Antibody Fv designs against a Chitinophaga late embryogenesis abundant protein

Target, a late embryogenesis abundant protein from Chitinophaga: MKVCEGTFRMTILAIAAAIALSSCSFFKTPEARLPGKLAIKVFNITPQRPALRVTGVYYNPNNYGFTFTGGELDLRLDTFYLGHVKLDTVMNIPAHATFTVPVIVEPDFAKLGNSGINMADSVQVSFSGTMAGKVGWFSKKIDIKYQGKHFLDISF

Starting Fv, with heavy (HC) and light (LC) chains each numbered sequentially: VH: QVHLQQSGAELMKPGASVKISCKATGYTITNSIIEWVKQRPGHGLEWLGEIIPIDGKTHYNEKFKGKATFTTDTSSNTAYMQLSSLTSEDSAVYYCSRINRYDGTSYWGQGTSVTVSS VL: DIVMTQATPSIPVTPGESVSISCRSNKSLPDSDFSRPLYWFLQRPGQSPRLLIFRVSDRASGVPDRFSGSGSGTAFTLRISRVEAADVGIYFCLQGSLYTATFGAGTKLELK

Co-folded model of the target and the binder:
Amino acid sequence: MKVCEGTFRMTILAIAAAIALSSCSFFKTPEARLPGKLAIKVFNITPQRPALRVTGVYYNPNNYGFTFTGGELDLRLDTFYLGHVKLDTVMNIPAHATFTVPVIVEPDFAKLGNSGINMADSVQVSFSGTMAGKVGWFSKKIDIKYQGKHFLDISF
Amino acid sequence: QVHLQQSGAELMKPGASVKISCKATGYTITNSIIEWVKQRPGHGLEWLGEIIPIDGKTHYNEKFKGKATFTTDTSSNTAYMQLSSLTSEDSAVYYCSRINRYDGTSYWGQGTSVTVSS
Amino acid sequence: DIVMTQATPSIPVTPGESVSISCRSNKSLPDSDFSRPLYWFLQRPGQSPRLLIFRVSDRASGVPDRFSGSGSGTAFTLRISRVEAADVGIYFCLQGSLYTATFGAGTKLELK
Repeated sequence: MKVCEGTFRMTILAIAAAIALSSCSFFKTPEARLPGKLAIKVFNITPQRPALRVTGVYYNPNNYGFTFTGGELDLRLDTFYLGHVKLDTVMNIPAHATFTVPVIVEPDFAKLGNSGINMADSVQVSFSGTMAGKVGWFSKKIDIKYQGKHFLDISF
Repeated sequence: QVHLQQSGAELMKPGASVKISCKATGYTITNSIIEWVKQRPGHGLEWLGEIIPIDGKTHYNEKFKGKATFTTDTSSNTAYMQLSSLTSEDSAVYYCSRINRYDGTSYWGQGTSVTVSS
Repeated sequence: DIVMTQATPSIPVTPGESVSISCRSNKSLPDSDFSRPLYWFLQRPGQSPRLLIFRVSDRASGVPDRFSGSGSGTAFTLRISRVEAADVGIYFCLQGSLYTATFGAGTKLELK
């Protein structure tokens, strides 16, 4: 998508005009900035539906803002499958801005407890799936794949 | 179940203003982008613009800038559109809509008829 | 300004038949790595519109696979295989941009 038209900053406009004779800037996937100590909140959606809230931190490297319009992710801790998450959130994300995405998953807690994961040590956090963003009426659905080692900061 | 309920029909005089409501149930309106659409008899659909309730950002079709004003009240889970300086060309059915750009799920209000008569 | 043309105002069909509905834009959108913002809507008699296809060819959730969209540049097509009585109504295309969106005038699908 060409988003050069939506911003009139002279320095960026001059650079974008030179690029626009052949192409505009492509959409760059937001960069994970997850901290080494990853916050996880355990809570109940209802008394019968326990859940985890995992809050990620990300950065928009694009010279333009976009609107996050949804997604689906599968989450894992080491080899243990935490669950599938459907994201219905709408968020306006500025250019060159850090932003947070809270993700709520409902794992099988009995199986998680029996998984052998050492919660006092670093754990490989993985997520994969798709997400969508928009600028005006233009939209893009992107594949997401992340792996990284984190300590878990679990709260109740 | 997601539902958009619009306010009732309006009979208006030229030069007046009208405010149409669009109440969301079954989801929180800040989890949406609300589109406003006009339909006149014998005409197709016209896109008036949109509001993104999470921060109130609006985008207007230039043809309707100054005619239509979009707002939201997150505490009542309701979007509003005000039409000002009404003329007979504003006589139409007006829709609010939520279109999910990830999976294409759409919900539309039932429409609000505005009739401007002199 | 974008102008969307649906050259055929009405198409009579027999149930079980296949039909194609055309939509043409006077302007091709700039090249980008974003999906083209071409949408198809159905408005059944007495009802609000419903989204069928977005991003040229993506079916909206809950839309049967007998509906398909295609096209590029300035020419786009909605194909309906095995038309059913519930498919009657007016079909609108829409092309969006960074700043606005424009509907076609509509194509009415009606049973013979």

All structures and outcomes here were predicted computationally, and none was tested by experiment.

The first mutant, LC Gly96Ile with LC Ser97Ile in CDR-L3, was predicted to be very harmful. LC Gly96 had grazed target Trp137, and LC Ser97 had shared a backbone hydrogen bond with it. The mutant could not be placed reliably, perhaps because two branched side chains distorted the loop.

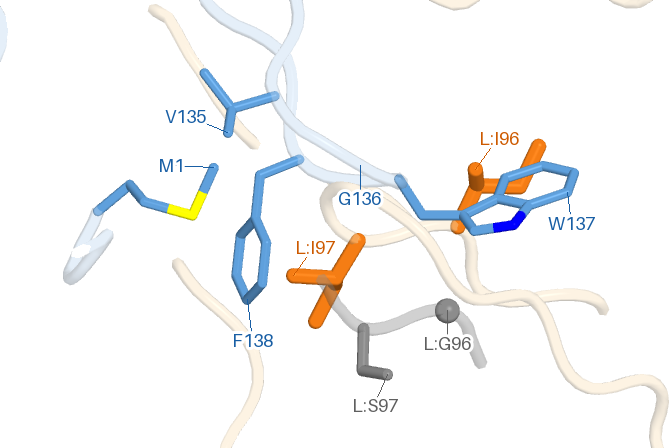
LC Gly96Ile and Ser97Ile overlaid on the parent pose near target Trp137, with old side chains gray, new ones orange and target residues blue. These views use one predicted model apiece and draw its polar contacts as dashes; only those that persist from model to model count as bonds in the text.

With HC Ser32Glu, HC Lys57Tyr and LC Thr100Leu, the modelled interaction got much weaker. The original residues had only brushed target Val90, Asn92 and Trp137, respectively. No dependable pose emerged, which such marginal contacts did not explain.

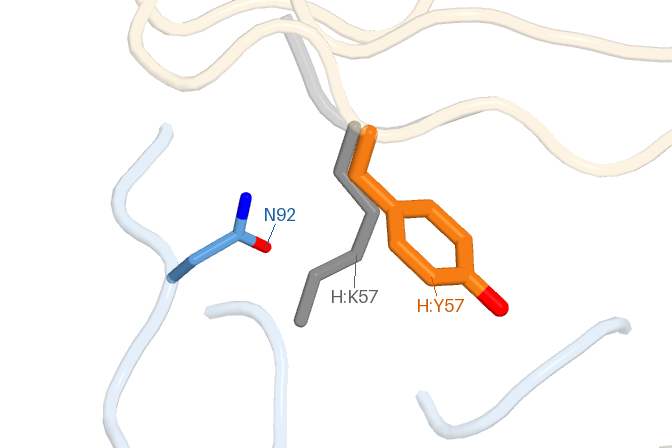
HC Lys57Tyr overlaid on the parent pose beside target Asn92.

A mutant carrying HC Tyr102Gln and LC Phe34Leu was expected to be a far weaker binder. In CDR-H3, HC Tyr102 had covered target Gly70 to Glu72, Thr130 to Ala132 and Lys141, hydrogen bonding to Thr130. In CDR-L1, LC Phe34 had rested against target Met1, Phe27, Val135 and Phe138 to Lys140. Losing either broad ring could have accounted for the mutant's uncertain placement.

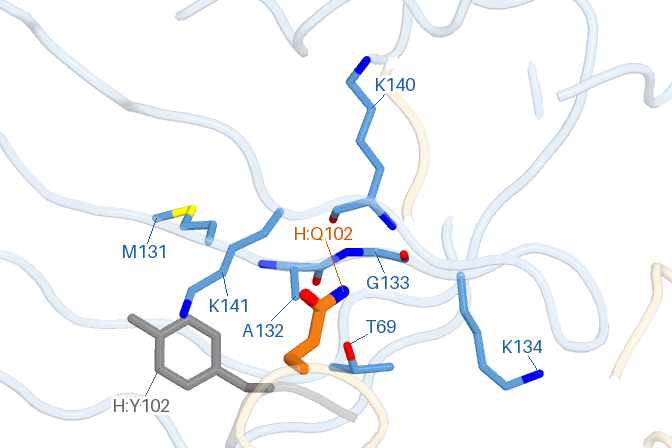
HC Tyr102Gln overlaid on the parent pose near target Met131, Ala132 and Lys141.

Combining HC Tyr102Lys, LC Asp33Tyr and LC Leu98Gln made the modelled interaction much weaker and left the pose unresolved. Besides removing the HC tyrosine, the edits took away the LC Asp33 carboxylate that had paired with target Lys140. They also put a polar group where LC Leu98 had met a largely hydrophobic patch, including target Val135 and Phe138.

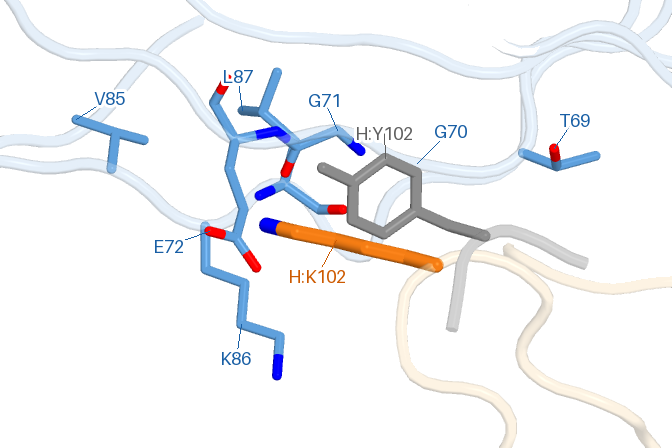
HC Tyr102Lys overlaid on the parent pose near target Glu72 and Lys86.

LC Asp31Trp with LC Asp33Phe was predicted to be strongly harmful. LC Asp31 had made no lasting contact, but LC Asp33 had bonded to target Lys140 and the Met1 backbone. No reliable pose was found, possibly because two aromatics suited this part of CDR-L1 less than two small acids.

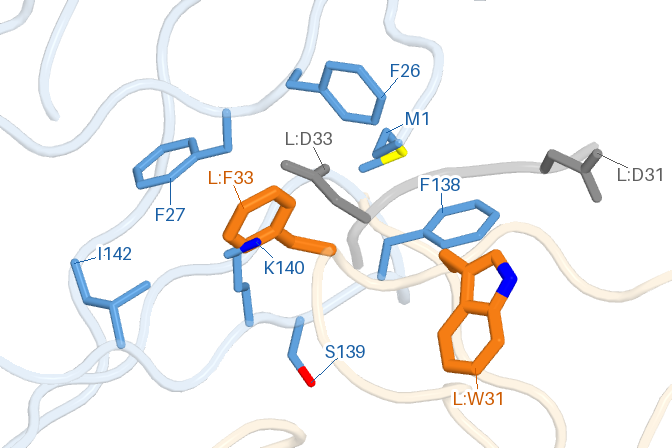
LC Asp31Trp and Asp33Phe overlaid on the parent pose near target Met1, Phe26 and Lys140.

After LC Gly96Pro and LC Ala101Val, the Fv was expected to be a much weaker binder. Both small residues had bordered target Trp137, with the alanine pressed against it. The mutant's placement was uncertain, so crowding of the tryptophan and stiffening of the loop remained guesses.

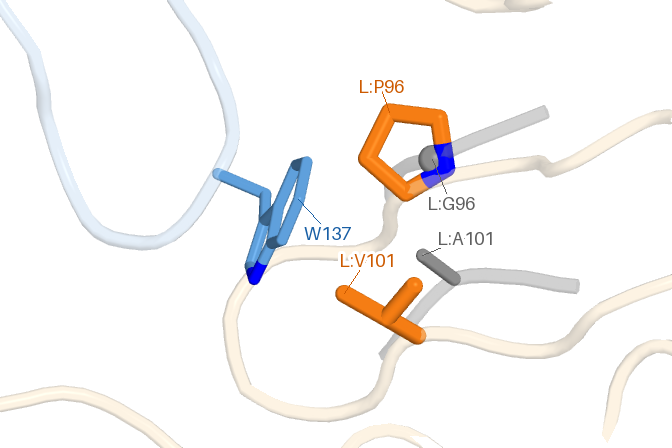
LC Gly96Pro and Ala101Val beside target Trp137.

Together, HC Arg101Phe, LC Asp33Lys and LC Leu98Pro were predicted to be helpful, and this mutant became the parent sequence. HC Arg101 had held a positive charge near target Lys134, whereas the neutral phenylalanine lay against Lys134, Trp137 and Ser139. LC Lys33 made no steady contact, and LC Pro98 kept only target Val135 and Phe138. The pose shifted, bringing HC Ile99 onto target Trp137 and breaking the salt bridge between HC Asp103 and target Lys86. Relief of charge repulsion may have outweighed the losses, though no edit was tested alone.

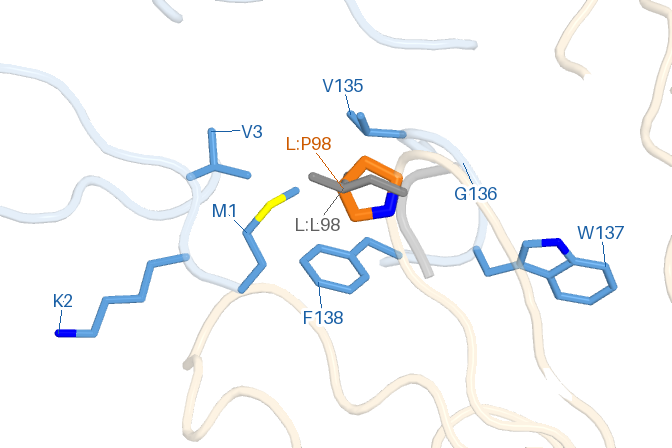
LC Leu98Pro near target Met1, Val135 and Phe138.

The modelled interaction got far weaker with HC Asn31Gly, HC Ile33Val and HC Ile99Phe. HC Asn31 had skimmed target Asp88 to Val90, HC Ile33 had contacted target Val90 and Lys134, and HC Ile99 had leaned on target Trp137. Trimming CDR-H1 or adding bulk beside the tryptophan might have explained the lack of a settled pose.

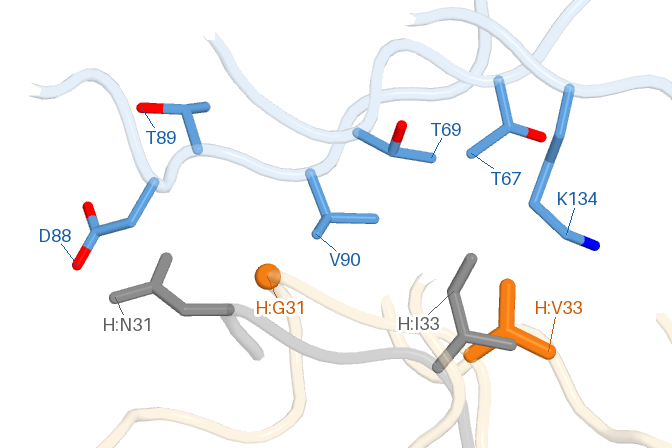
HC Asn31Gly and Ile33Val overlaid on the parent pose near target Asp88, Val90 and Lys134.

HC Tyr102Thr with LC Phe34Arg was predicted to be very harmful, and gave no trustworthy pose. The tyrosine had hydrogen bonded to target Glu72 and Thr130, a reach that threonine probably lacked. LC Phe34 had lain against target Lys140, which may have repelled an arginine.

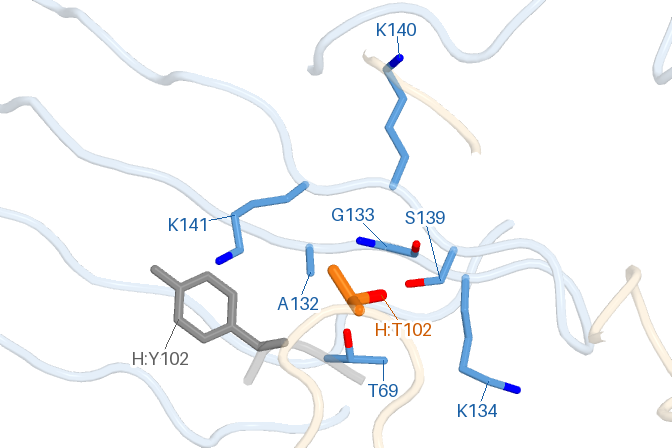
HC Tyr102Thr overlaid on the parent pose near target Ala132 and Lys141.

Pairing HC Phe101Tyr with HC Tyr102Ala gave a mutant expected to be a much weaker binder. HC Tyr101 still met target Lys134 and Trp137, but HC Ala102 merely grazed target Thr69 to Gly71 and Ala132, and both hydrogen bonds were gone. The missing ring at HC 102 seemed the likelier cause.

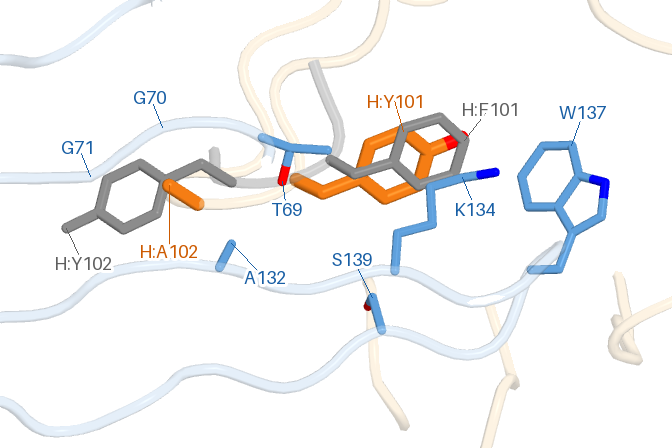
HC Phe101Tyr and Tyr102Ala near target Gly71, Ala132, Lys134 and Trp137.

HC Ile33Gln, HC Glu35Ile and HC Asp55Asn left the modelled interaction far weaker. HC Ile33 had offered a nonpolar surface to target Val90 and Lys134, HC Glu35 had flanked target Trp137, and HC Asp55 had hydrogen bonded to target Asn92. With polarity or charge altered at all three sites and no reliable pose, the effects could not be separated.

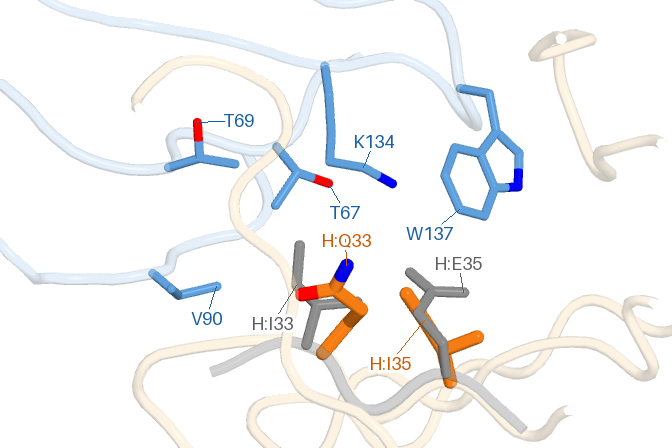
HC Ile33Gln and Glu35Ile overlaid on the parent pose near target Val90, Lys134 and Trp137.

With HC Ile54Gln and HC Phe101Tyr, the modelled interaction got stronger, and both edits entered the parent sequence. In CDR-H2, HC Ile54 had scarcely reached target Val90, while the glutamine lay against Met91 and hydrogen bonded to the Asn92 backbone, as an amide side chain can. HC Tyr101 kept target Lys134 and Trp137 and exchanged Ser139 for Thr69. Either edit could have supplied the gain, which also suggested that HC Tyr102Ala had caused the earlier loss alongside HC Phe101Tyr.

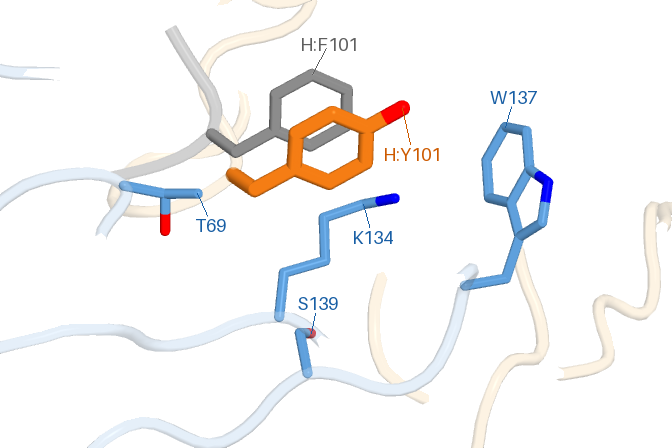
HC Phe101Tyr among target Thr69, Lys134, Trp137 and Ser139.

LC Lys33Asp and LC Pro98Leu, both returns to the starting residues, were jointly predicted to be helpful and were carried forward. LC Lys33 had only brushed target Ser139, whereas the aspartate contacted Phe26 and hydrogen bonded to the Phe27 backbone. LC Pro98 had by then been resting on target Ile15, Ile19 and Phe138, and the leucine settled on Val135 and Phe138. The result hinted that HC Arg101Phe had driven the earlier three-edit gain.

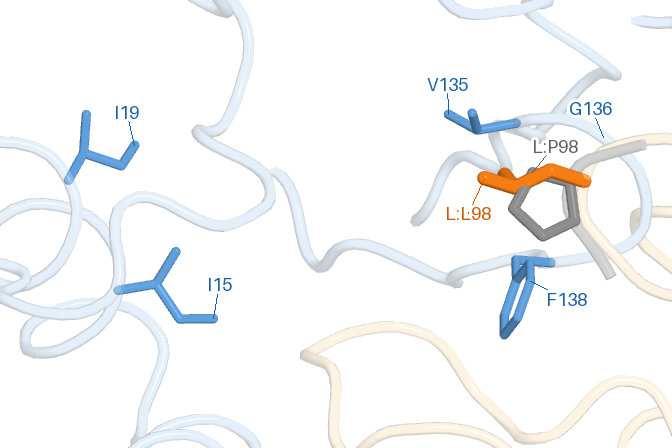
LC Pro98Leu with target Ile15, Ile19, Val135 and Phe138.

The mutant with HC Tyr102Leu and LC Leu98Pro was expected to be a weaker binder than the parent sequence. HC Leu102 retained target Gly71, Glu72, Ala132 and Lys141 but lost Gly70, Thr130, Met131 and the hydrogen bonds. LC Pro98 held target Phe138 without Val135. Leucine appeared to replace only part of the tyrosine's packing, although the proline may have shared the blame.

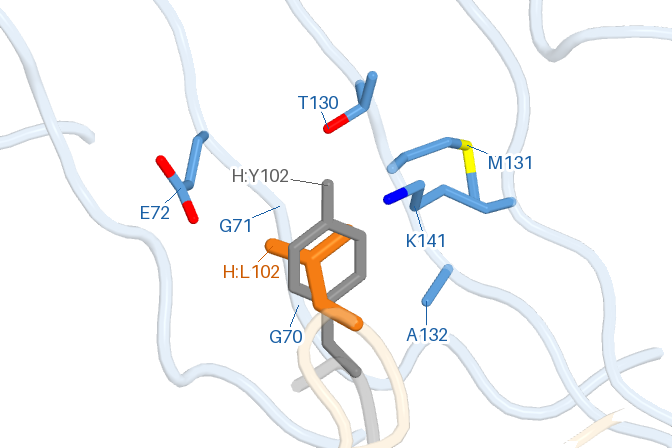
HC Tyr102Leu near target Glu72, Thr130, Ala132 and Lys141.

HC Asn31Ile plus LC Ala101Ile was predicted to be highly harmful, with no dependable pose. HC Asn31 had sat against target Asp88, probably a poor neighbor for isoleucine. LC Ala101 had adjoined target Trp137, where isoleucine, like valine before it, may have been too large.

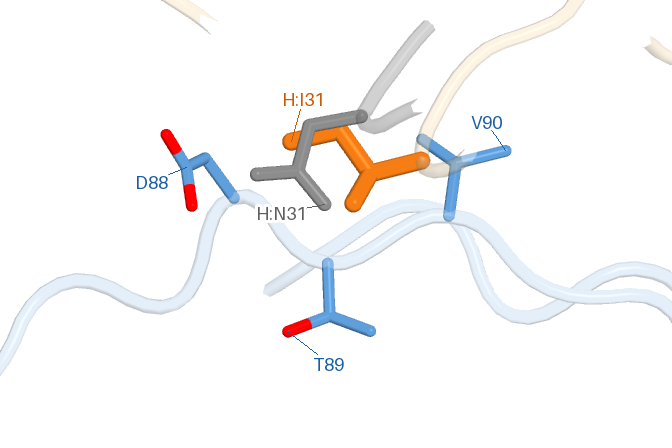
HC Asn31Ile overlaid on the parent pose near target Asp88, Thr89 and Val90.

When HC Lys57Asp was paired with LC Asp31Tyr, the modelled interaction got much weaker and the placement became uncertain. HC Lys57 had only lightly touched target Asn92, but in this parent sequence LC Asp31 had formed a salt bridge with target Lys2. Losing that pairing was a plausible cause, as was the charge reversal in CDR-H2.

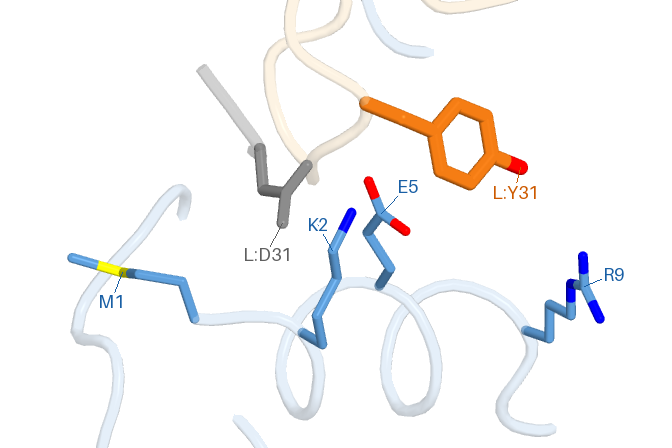
LC Asp31Tyr overlaid on the parent pose near target Lys2, Glu5 and Arg9.

The best design overall was the mutant that restored LC Asp33 and Leu98: VH: QVHLQQSGAELMKPGASVKISCKATGYTITNSIIEWVKQRPGHGLEWLGEIIPQDGKTHYNEKFKGKATFTTDTSSNTAYMQLSSLTSEDSAVYYCSRINYYDGTSYWGQGTSVTVSS VL: DIVMTQATPSIPVTPGESVSISCRSNKSLPDSDFSRPLYWFLQRPGQSPRLLIFRVSDRASGVPDRFSGSGSGTAFTLRISRVEAADVGIYFCLQGSLYTATFGAGTKLELK

It differed from the start only by HC Ile54Gln and HC Arg101Tyr, had a confidently modelled interface, and was expected to be a far stronger binder.

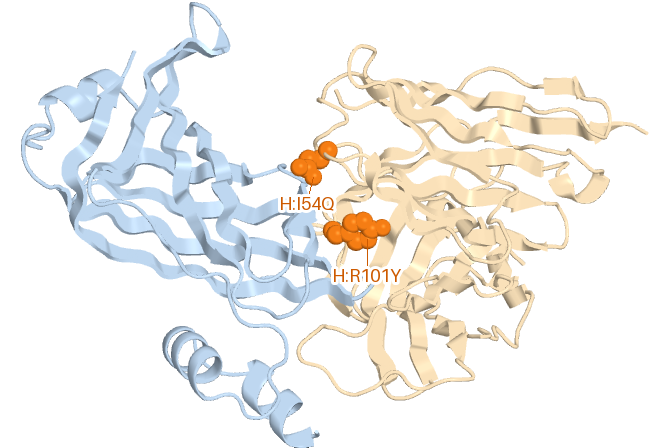
The final complex, with the target pale blue, the Fv pale orange and side chains that differ from the start as orange spheres.

The predictions favored tyrosine at HC 102, spread across two target strands and hydrogen bonded to Glu72 and Thr130. Every mutant that replaced it fared worse, though each carried other edits. They also favored a neutral aromatic at HC 101 beside target Lys134, and polar HC Gln54 and Asp55 at target Asn92. On the LC, the preferred set was acidic Asp31 near target Lys2, Asp33 at the target Phe27 backbone, and hydrophobic Phe34 and Leu98 against target Val135 and Phe138. Target Trp137 sat among HC Glu35, Trp47 and Tyr101 and LC Pro37, Tyr39, Leu94, Ser97 and Ala101. As far as combined edits could show, the things to avoid were extra bulk at LC 96, 97 and 101, aromatics in place of the CDR-L1 aspartates, and positive charge beside target Lys134.